# Fitting a minibinder to the surface of a DWNN domain-containing protein

A surface that mixes charged and oily groups poses a chemical problem. Covering a nonpolar side chain is usually favorable, but covering a polar one strips away water that a binding partner must somehow replace. The target here, a DWNN domain-containing protein from Euteleostomi, presented such a site, with arginines, lysines and serines lying beside leucines, prolines and phenylalanines.

Target sequence: MSYIHYKFASKLAYGTVIFNEPLISLSVLKREIMSREKLSAKHCKLQIFNAQTQKEYISEEDLIPKNSSVTVRRVPLLDVKTSNKTSVQYVLPFTG

Starting minibinder, 82 residues: NKEIERLELEIKKLVSEMESRIANNPKLKKYLGELVIVTSAFETYMLKKPKMKASPKQIIRFLKILIKMLKKILKKVIKAEQ

All structures were models, and each verdict of stronger, weaker or unchanged binding came from computation rather than experiment.

In the starting model, the binder's second helix supplied most of the interface, lying against target residues that included Ser10, Arg73, Arg74 and Pro76. The first helix met the target loop around Lys11, and the third met the target's C-terminal tail around Phe94. Every mutation was made in the binder, and each mutant was compared with the template, meaning the best design up to that point.

## The center of the site and its flanks

The first mutant carried Glu43Lys, a charge reversal in the second helix. The original glutamate packed against target Ser10, Arg73 and Arg74, hydrogen-bonded to Ser10 and the Arg74 backbone, and formed a salt bridge with the Arg74 side chain. The mutation was predicted to weaken binding severely. No reliable bound arrangement emerged, so there were no new contacts to inspect. Lysine probably both removed the hydrogen-bond acceptors and set a positive charge against the arginine.

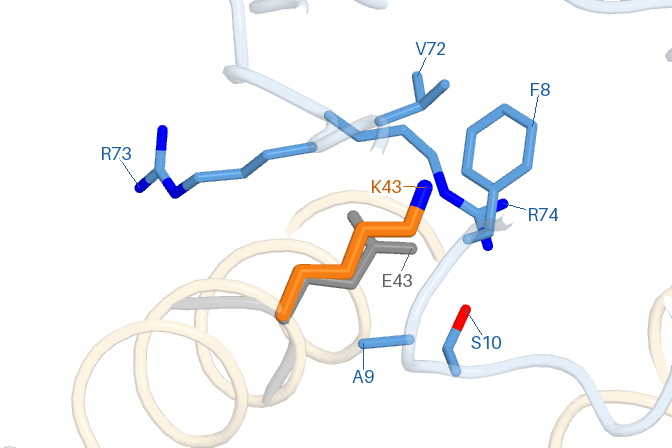
Glu43Lys is shown near target Ser10, Arg73 and Arg74, with the old side chain in gray, the new one in orange and target residues in blue. These views use one predicted model apiece and draw its polar contacts as dashes; only those that persist from model to model count as bonds in the text.

Ile65Leu exchanged one isomer for another in the third helix, where the isoleucine had no consistent contact with the target. Predicted binding stayed about the same, and the template was kept. The leucine only grazed target Val91, which suggested that this position lay too far out for a modest change of shape to matter.

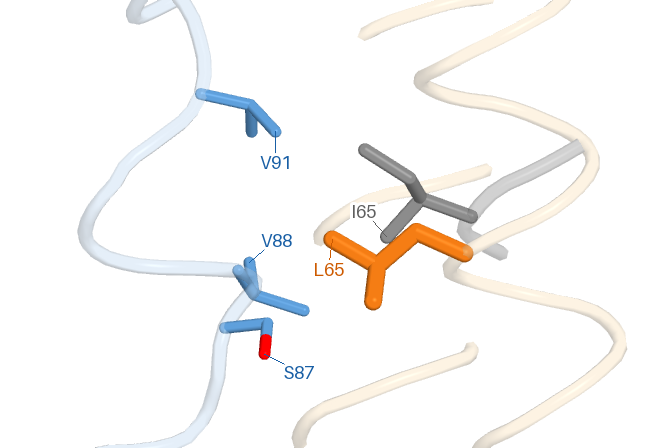
Ile65Leu is shown with target Ser87, Val88 and Val91.

Thr39Gln lengthened a polar side chain in the second helix that had rested against target Arg74. This mutant underperformed in silico. Glutamine still lay against Arg74, while elsewhere binder Ile37 picked up target Thr86, binder Glu43 picked up target Ala9, and binder Lys12 lost target Ser10. These shifts offered no clear explanation, although a longer side chain may have been awkward to fit beside the arginine.

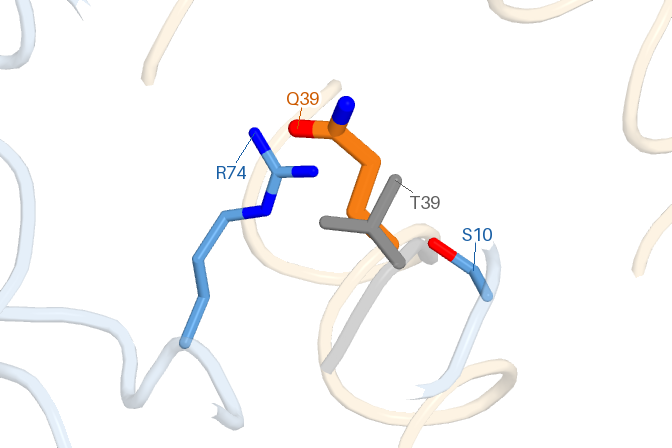
Thr39Gln is shown beside target Ser10 and Arg74.

Glu19Asp shortened an acidic side chain in the first helix by one methylene group. The glutamate had formed salt bridges with target Lys11 and Arg74. The mutation was predicted to strengthen binding greatly, and this mutant became the template.

Aspartate kept both salt bridges and also packed against Lys11. New contacts appeared along the same helix, where binder Leu9, Val15 and Ala23 met target Leu12, Lys11 and Lys38, respectively. A plausible reading was that the shorter acid satisfied the same charges while letting the whole helix settle closer.

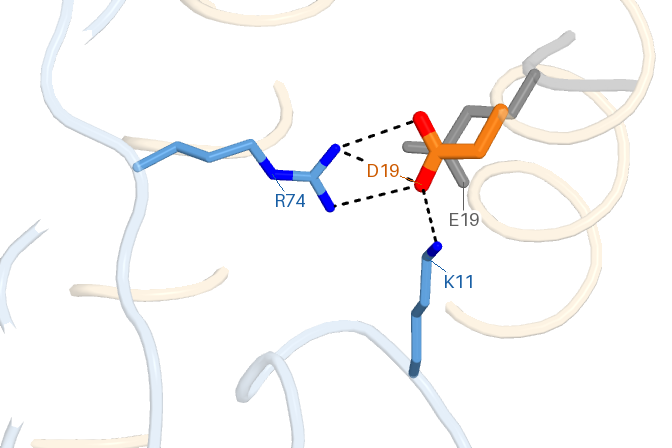
Glu19Asp is shown with target Lys11 and Arg74.

Thr39Trp, made on the Asp19 template, put a large aromatic ring in place of the threonine that leaned on target Arg74. It was expected to hurt badly, and the binder could no longer be placed on the target with confidence. Taken with the glutamine result, this suggested a shortage of room at position 39.

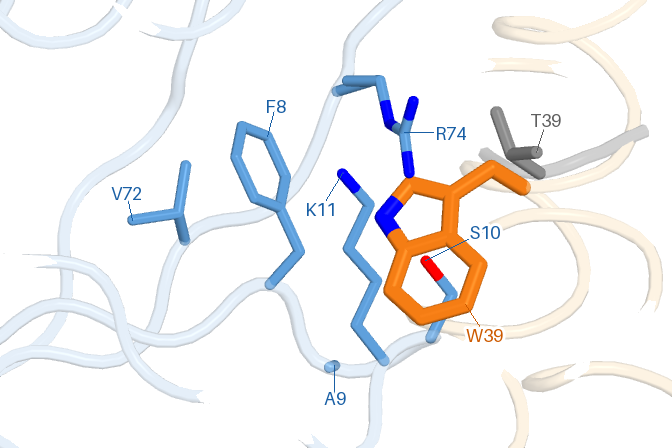
Thr39Trp is shown among target Phe8, Ser10, Lys11 and Arg74.

## The rim beside target His43

Gly33Asp added an acidic side chain early in the second helix, where glycine had only brushed target His43. The mutation was predicted to weaken binding. Aspartate nevertheless gained a hydrogen bond to His43 and contact with target Val80, so the contacts alone did not explain the loss. Partly removing a carboxylate from water may have cost more than those interactions returned.

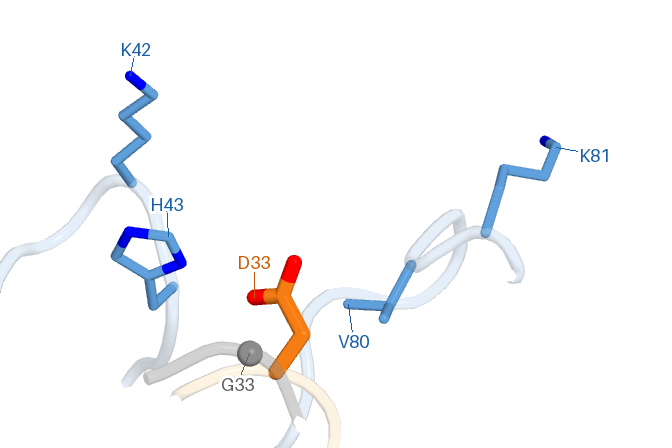
Gly33Asp is shown with target Lys42, His43, Val80 and Lys81.

Gly33Trp replaced the same glycine, with its glancing approach to target His43, by the largest side chain available. The mutant performed about as well as the template in silico and was not adopted. Its ring lay against target His43, Thr82 and Ser83. The rim apparently had room for bulk, so size was an unlikely cause of the aspartate result, but filling that room brought no evident reward.

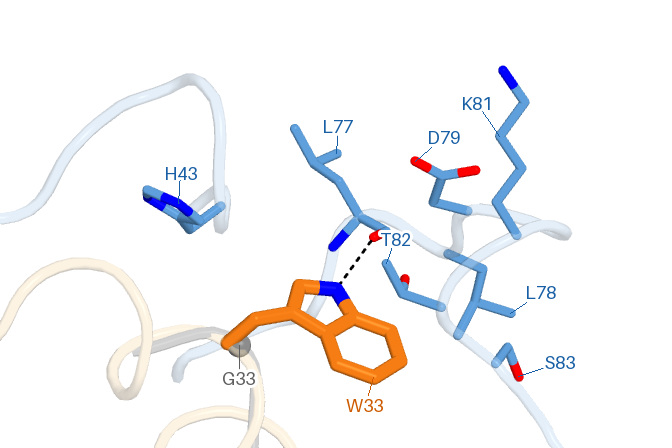
Gly33Trp is shown with target His43, Leu78, Thr82 and Ser83.

## Around target Arg73 and Arg74

Asp19Arg and Leu47Trp were introduced together. Binder Asp19 had paired with target Lys11 and Arg74, while binder Leu47 had nestled against target Ala9, Phe49 and Arg73. The double mutant underperformed by a wide margin in silico and yielded no dependable model of the complex. Arginine would be expected to repel the aspartate's former partners, and tryptophan may have crowded its neighbors. Neither mutation was tested alone, so the blame could not be divided.

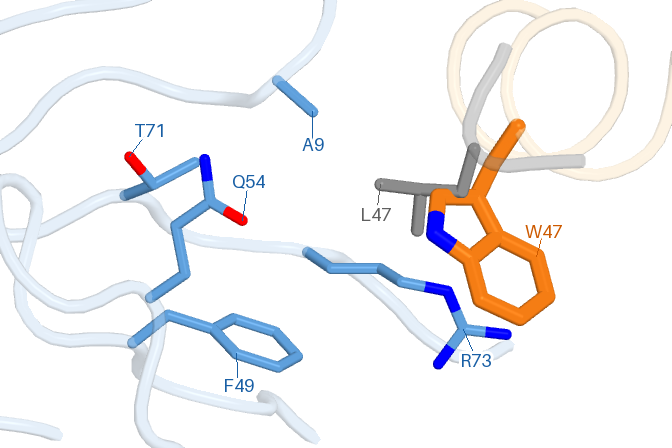
Leu47Trp is shown with target Ala9, Phe49, Gln54, Thr71 and Arg73.

Thr39Arg placed a long, positively charged side chain where threonine had contacted target Arg74. A large loss of binding was predicted, and the binder's placement became uncertain. Repulsion from Arg74 could have contributed, but neutral glutamine and tryptophan had also fared poorly, making crowding the simplest shared explanation.

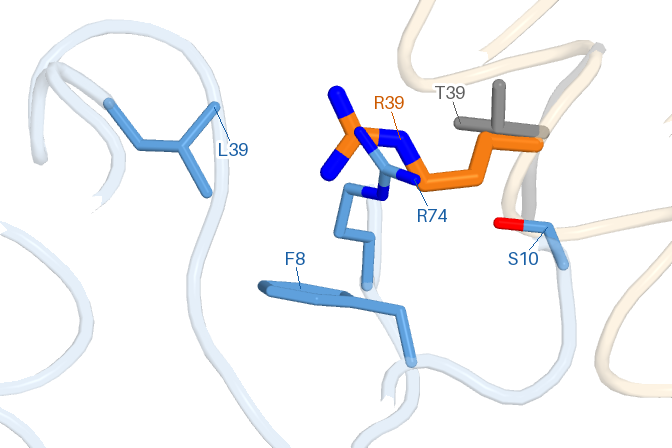
Thr39Arg is shown with target Phe8, Ser10, Leu39 and Arg74.

Glu43Asp kept the negative charge but shortened its reach. In this template, the glutamate touched target Ala9 and Arg73, hydrogen-bonded to Ser10 and the Arg74 backbone, and paired with the charge of Arg74. The mutation was expected to hurt greatly.

Aspartate hydrogen-bonded to the side chain and backbone of target Ser10 but lost its hold on Arg74. Binder Ser40 also lost its bond to the Arg74 backbone, and binder Val15 and Leu47 came away from target Lys11 and Arg73, respectively. The shorter acid seemed unable to span Ser10 and Arg74. The same conservative substitution thus had opposite predicted effects at positions 19 and 43, probably because the distances to be bridged differed.

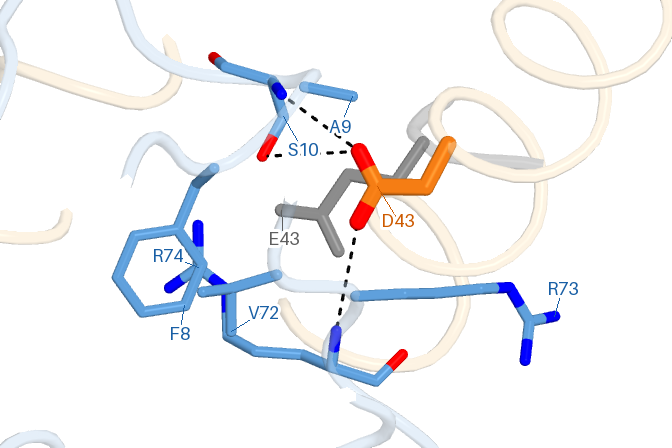
Glu43Asp is shown with target Ala9, Ser10, Arg73 and Arg74.

## The loops around target Lys11 and Ser40

Lys12Tyr changed a first-helix residue that had lain against target Ser10 and Leu12. The mutant outperformed the template in silico and replaced it, carrying Tyr12 forward with Asp19. Tyrosine retained those contacts and added target Lys11, although binder Leu9 lost touch with target Leu12. The ring probably offered the loop a broader surface, and removing a positive charge near Lys11 may also have been useful.

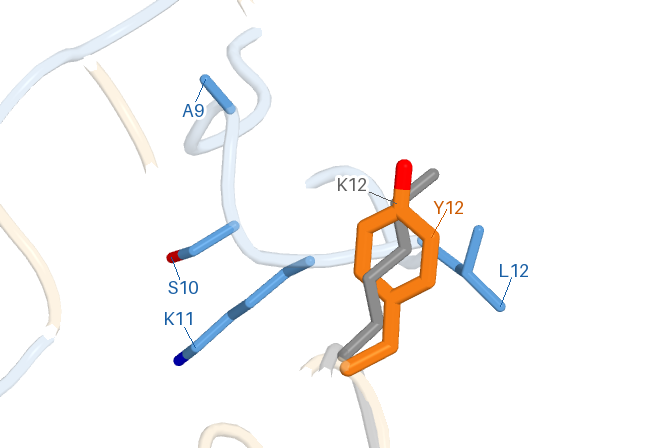
Lys12Tyr is shown beside target Ala9, Ser10, Lys11 and Leu12.

Leu32Glu and Thr39Ala altered two places in the second helix. The leucine had packed against target Leu39 and His43, and the threonine in this template both touched and hydrogen-bonded to target Arg74. Together, the mutations were expected to help, and both entered the template.

Glu32 formed hydrogen bonds with target His43 and with the backbone and side chain of target Ser40, while Ala39 made only faint contact with target Ser10 and Arg74. Glutamate may have satisfied donors that leucine could merely cover, and alanine may have eased crowding. Either mutation, or both, could have produced the gain.

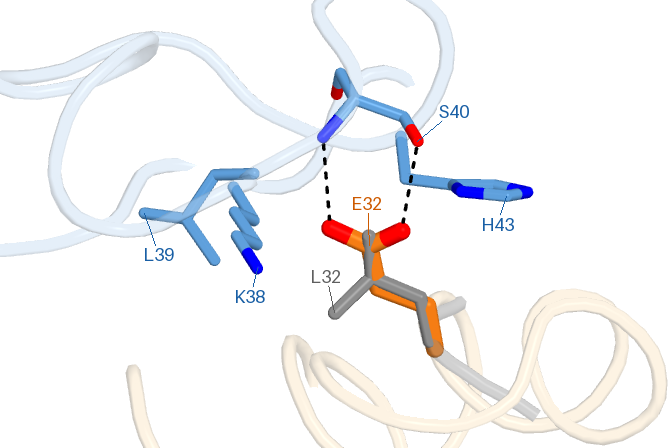
Leu32Glu is shown with target Lys38, Leu39, Ser40 and His43.

## The target's tail and the central strands

Gln58Glu introduced a negative charge in the third helix, where glutamine had just skimmed target Phe94. No appreciable change in binding was predicted, and the template stood. Glutamate made a similarly slight contact with target Pro93, apparently finding no partner for its charge.

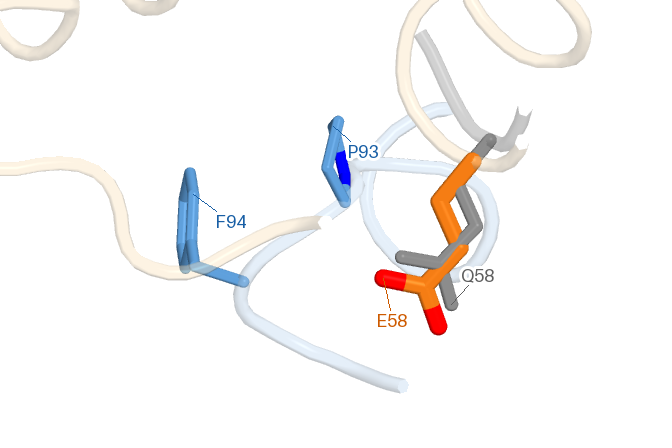
Gln58Glu is shown near target Pro93 and Phe94.

Val15Ile and Ala39Asp each enlarged a side chain near target Ser10. The valine had rested on that serine, and the alanine had scarcely reached it or target Arg74. The pair was predicted to weaken binding sharply.

Isoleucine kept the serine contact, and Asp39 gained a hydrogen bond to Ser10 and a salt bridge with Arg74. However, binder Glu32 lost a hydrogen bond to target Ser40, binder Ile37 left target Pro76, and the binder's own Ser40 lost its bond to the Arg74 backbone. Accommodating aspartate may have displaced the second helix, though a contribution from isoleucine could not be excluded. An attractive new salt bridge was a poor guide to the interface as a whole.

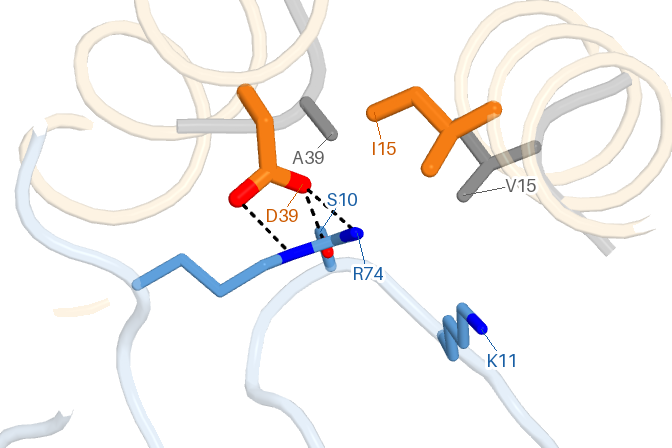
Val15Ile and Ala39Asp are shown with target Ser10, Lys11 and Arg74.

Glu43Met substituted a nonpolar side chain of similar length for the glutamate that linked target Ser10 and Arg74 and touched Ala9 and Arg73. In silico, the mutant underperformed drastically, with no trustworthy binding geometry. Aspartate had offered charge without reach, and methionine offered reach without charge or comparable hydrogen bonding, so the position appeared to need both.

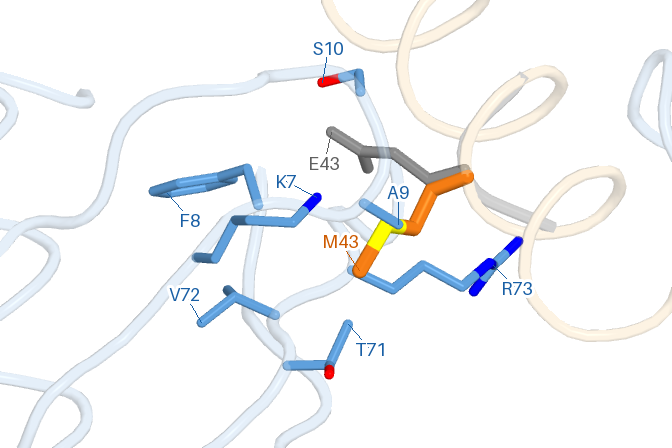
Glu43Met is shown among target Phe8, Ala9, Ser10, Val72 and Arg73.

Ala39Tyr and Glu43Ser enlarged one residue and shrank its neighbor a helical turn away. The alanine had lightly touched target Ser10 and Arg74, while the glutamate had hydrogen-bonded to both. This combination was expected to hurt severely, and the complex could not be modelled reliably. Both crowding at position 39 and loss of the carboxylate at position 43 fitted the earlier results, but their effects could not be separated.

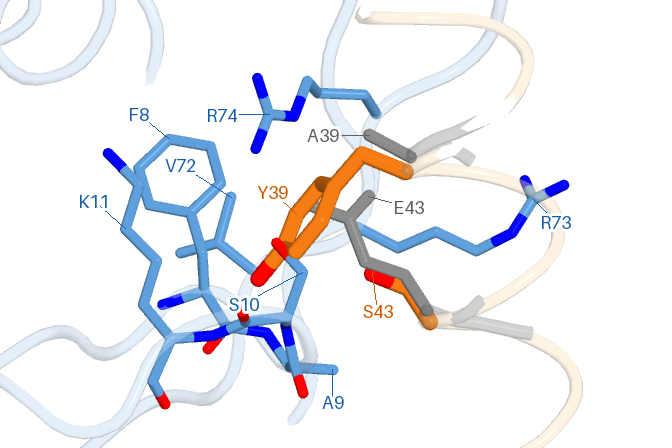
Ala39Tyr and Glu43Ser are shown with target Ser10, Lys11, Arg73 and Arg74.

Gln58Trp and Phe62Met added an aromatic ring at one place in the third helix and removed one at another. The glutamine had been at the edge of contact with target Phe94, and the phenylalanine had packed against target Leu92 and Phe94. Predicted binding was essentially unchanged, and neither mutation was retained. Both new side chains lay against Phe94, while position 62 lost Leu92. The tail may have accepted various nonpolar partners, or a gain and a loss may have cancelled.

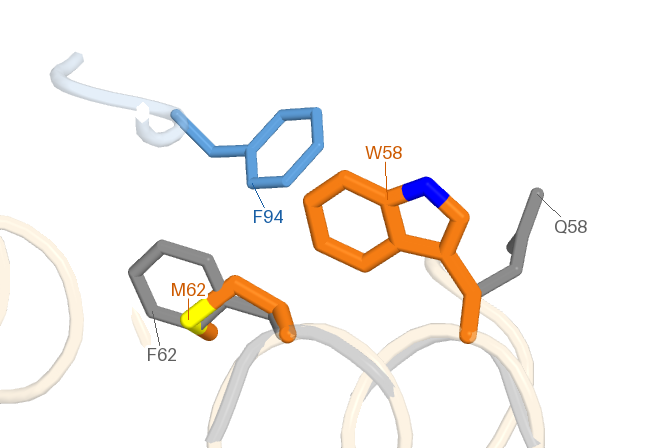
Gln58Trp and Phe62Met are shown beside target Phe94.

Thr44Gln extended a second-helix side chain that had hydrogen-bonded to target Arg73. It was expected neither to help nor to hurt noticeably, so threonine stayed. Glutamine preserved the bond and packed against target Arg73 and Leu92. The backbone of binder Ser40 gained a hydrogen bond to Arg73, while binder Glu43 lost its packing against target Arg74. These small rearrangements probably balanced out.

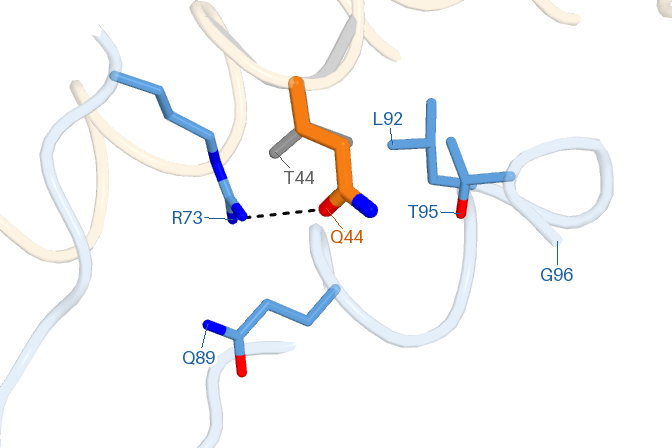
Thr44Gln is shown with target Arg73, Gln89 and Leu92.

## The interface as a whole

The best design overall combined Lys12Tyr, Glu19Asp, Leu32Glu and Thr39Ala, and it was predicted to bind far more strongly than the starting minibinder.

Final sequence: NKEIERLELEIYKLVSEMDSRIANNPKLKKYEGELVIVASAFETYMLKKPKMKASPKQIIRFLKILIKMLKKILKKVIKAEQ

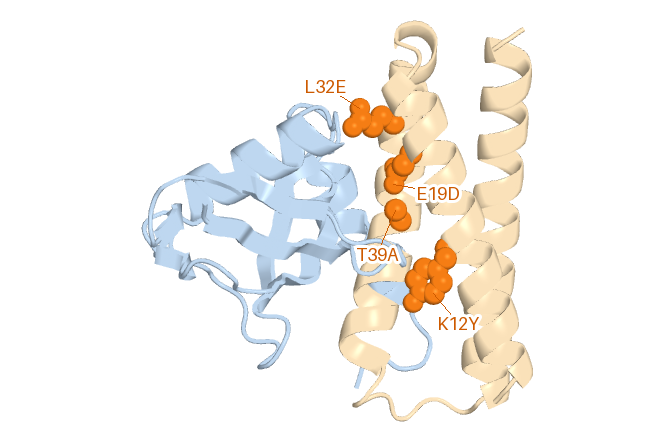
The whole final complex is shown with the target in pale blue, the binder in pale orange and the side chains that differ from the start as orange spheres.

Above all, the predictions favored acids of suitable length facing the target's basic center. Binder position 43 called for glutamate, which linked target Ser10 and Arg74, whereas position 19 did best with the shorter aspartate against target Lys11 and Arg74. Nearby, position 39 was best kept small and uncharged, as alanine or threonine. Tyrosine was preferred to lysine at position 12, and glutamate at position 32, tested only alongside Ala39, suited the polar groups of target Ser40 and His43.

In the final model, binder Ser40 and Thr44 supplied supporting hydrogen bonds at the target's arginines, while binder Val36, Ile37, Leu47 and Phe62 covered nonpolar surface around target Pro76, Phe49 and Phe94, although the worth of each contact was not isolated. The substitutions tried at binder positions 44, 58, 62 and 65 made little predicted difference. The predictions argued against replacing Glu43, putting bulk or charge at position 39, placing aspartate at position 33, and combining arginine at 19 with tryptophan at 47. They favored added contacts only where the network around target Ser10 and Arg74 remained largely intact.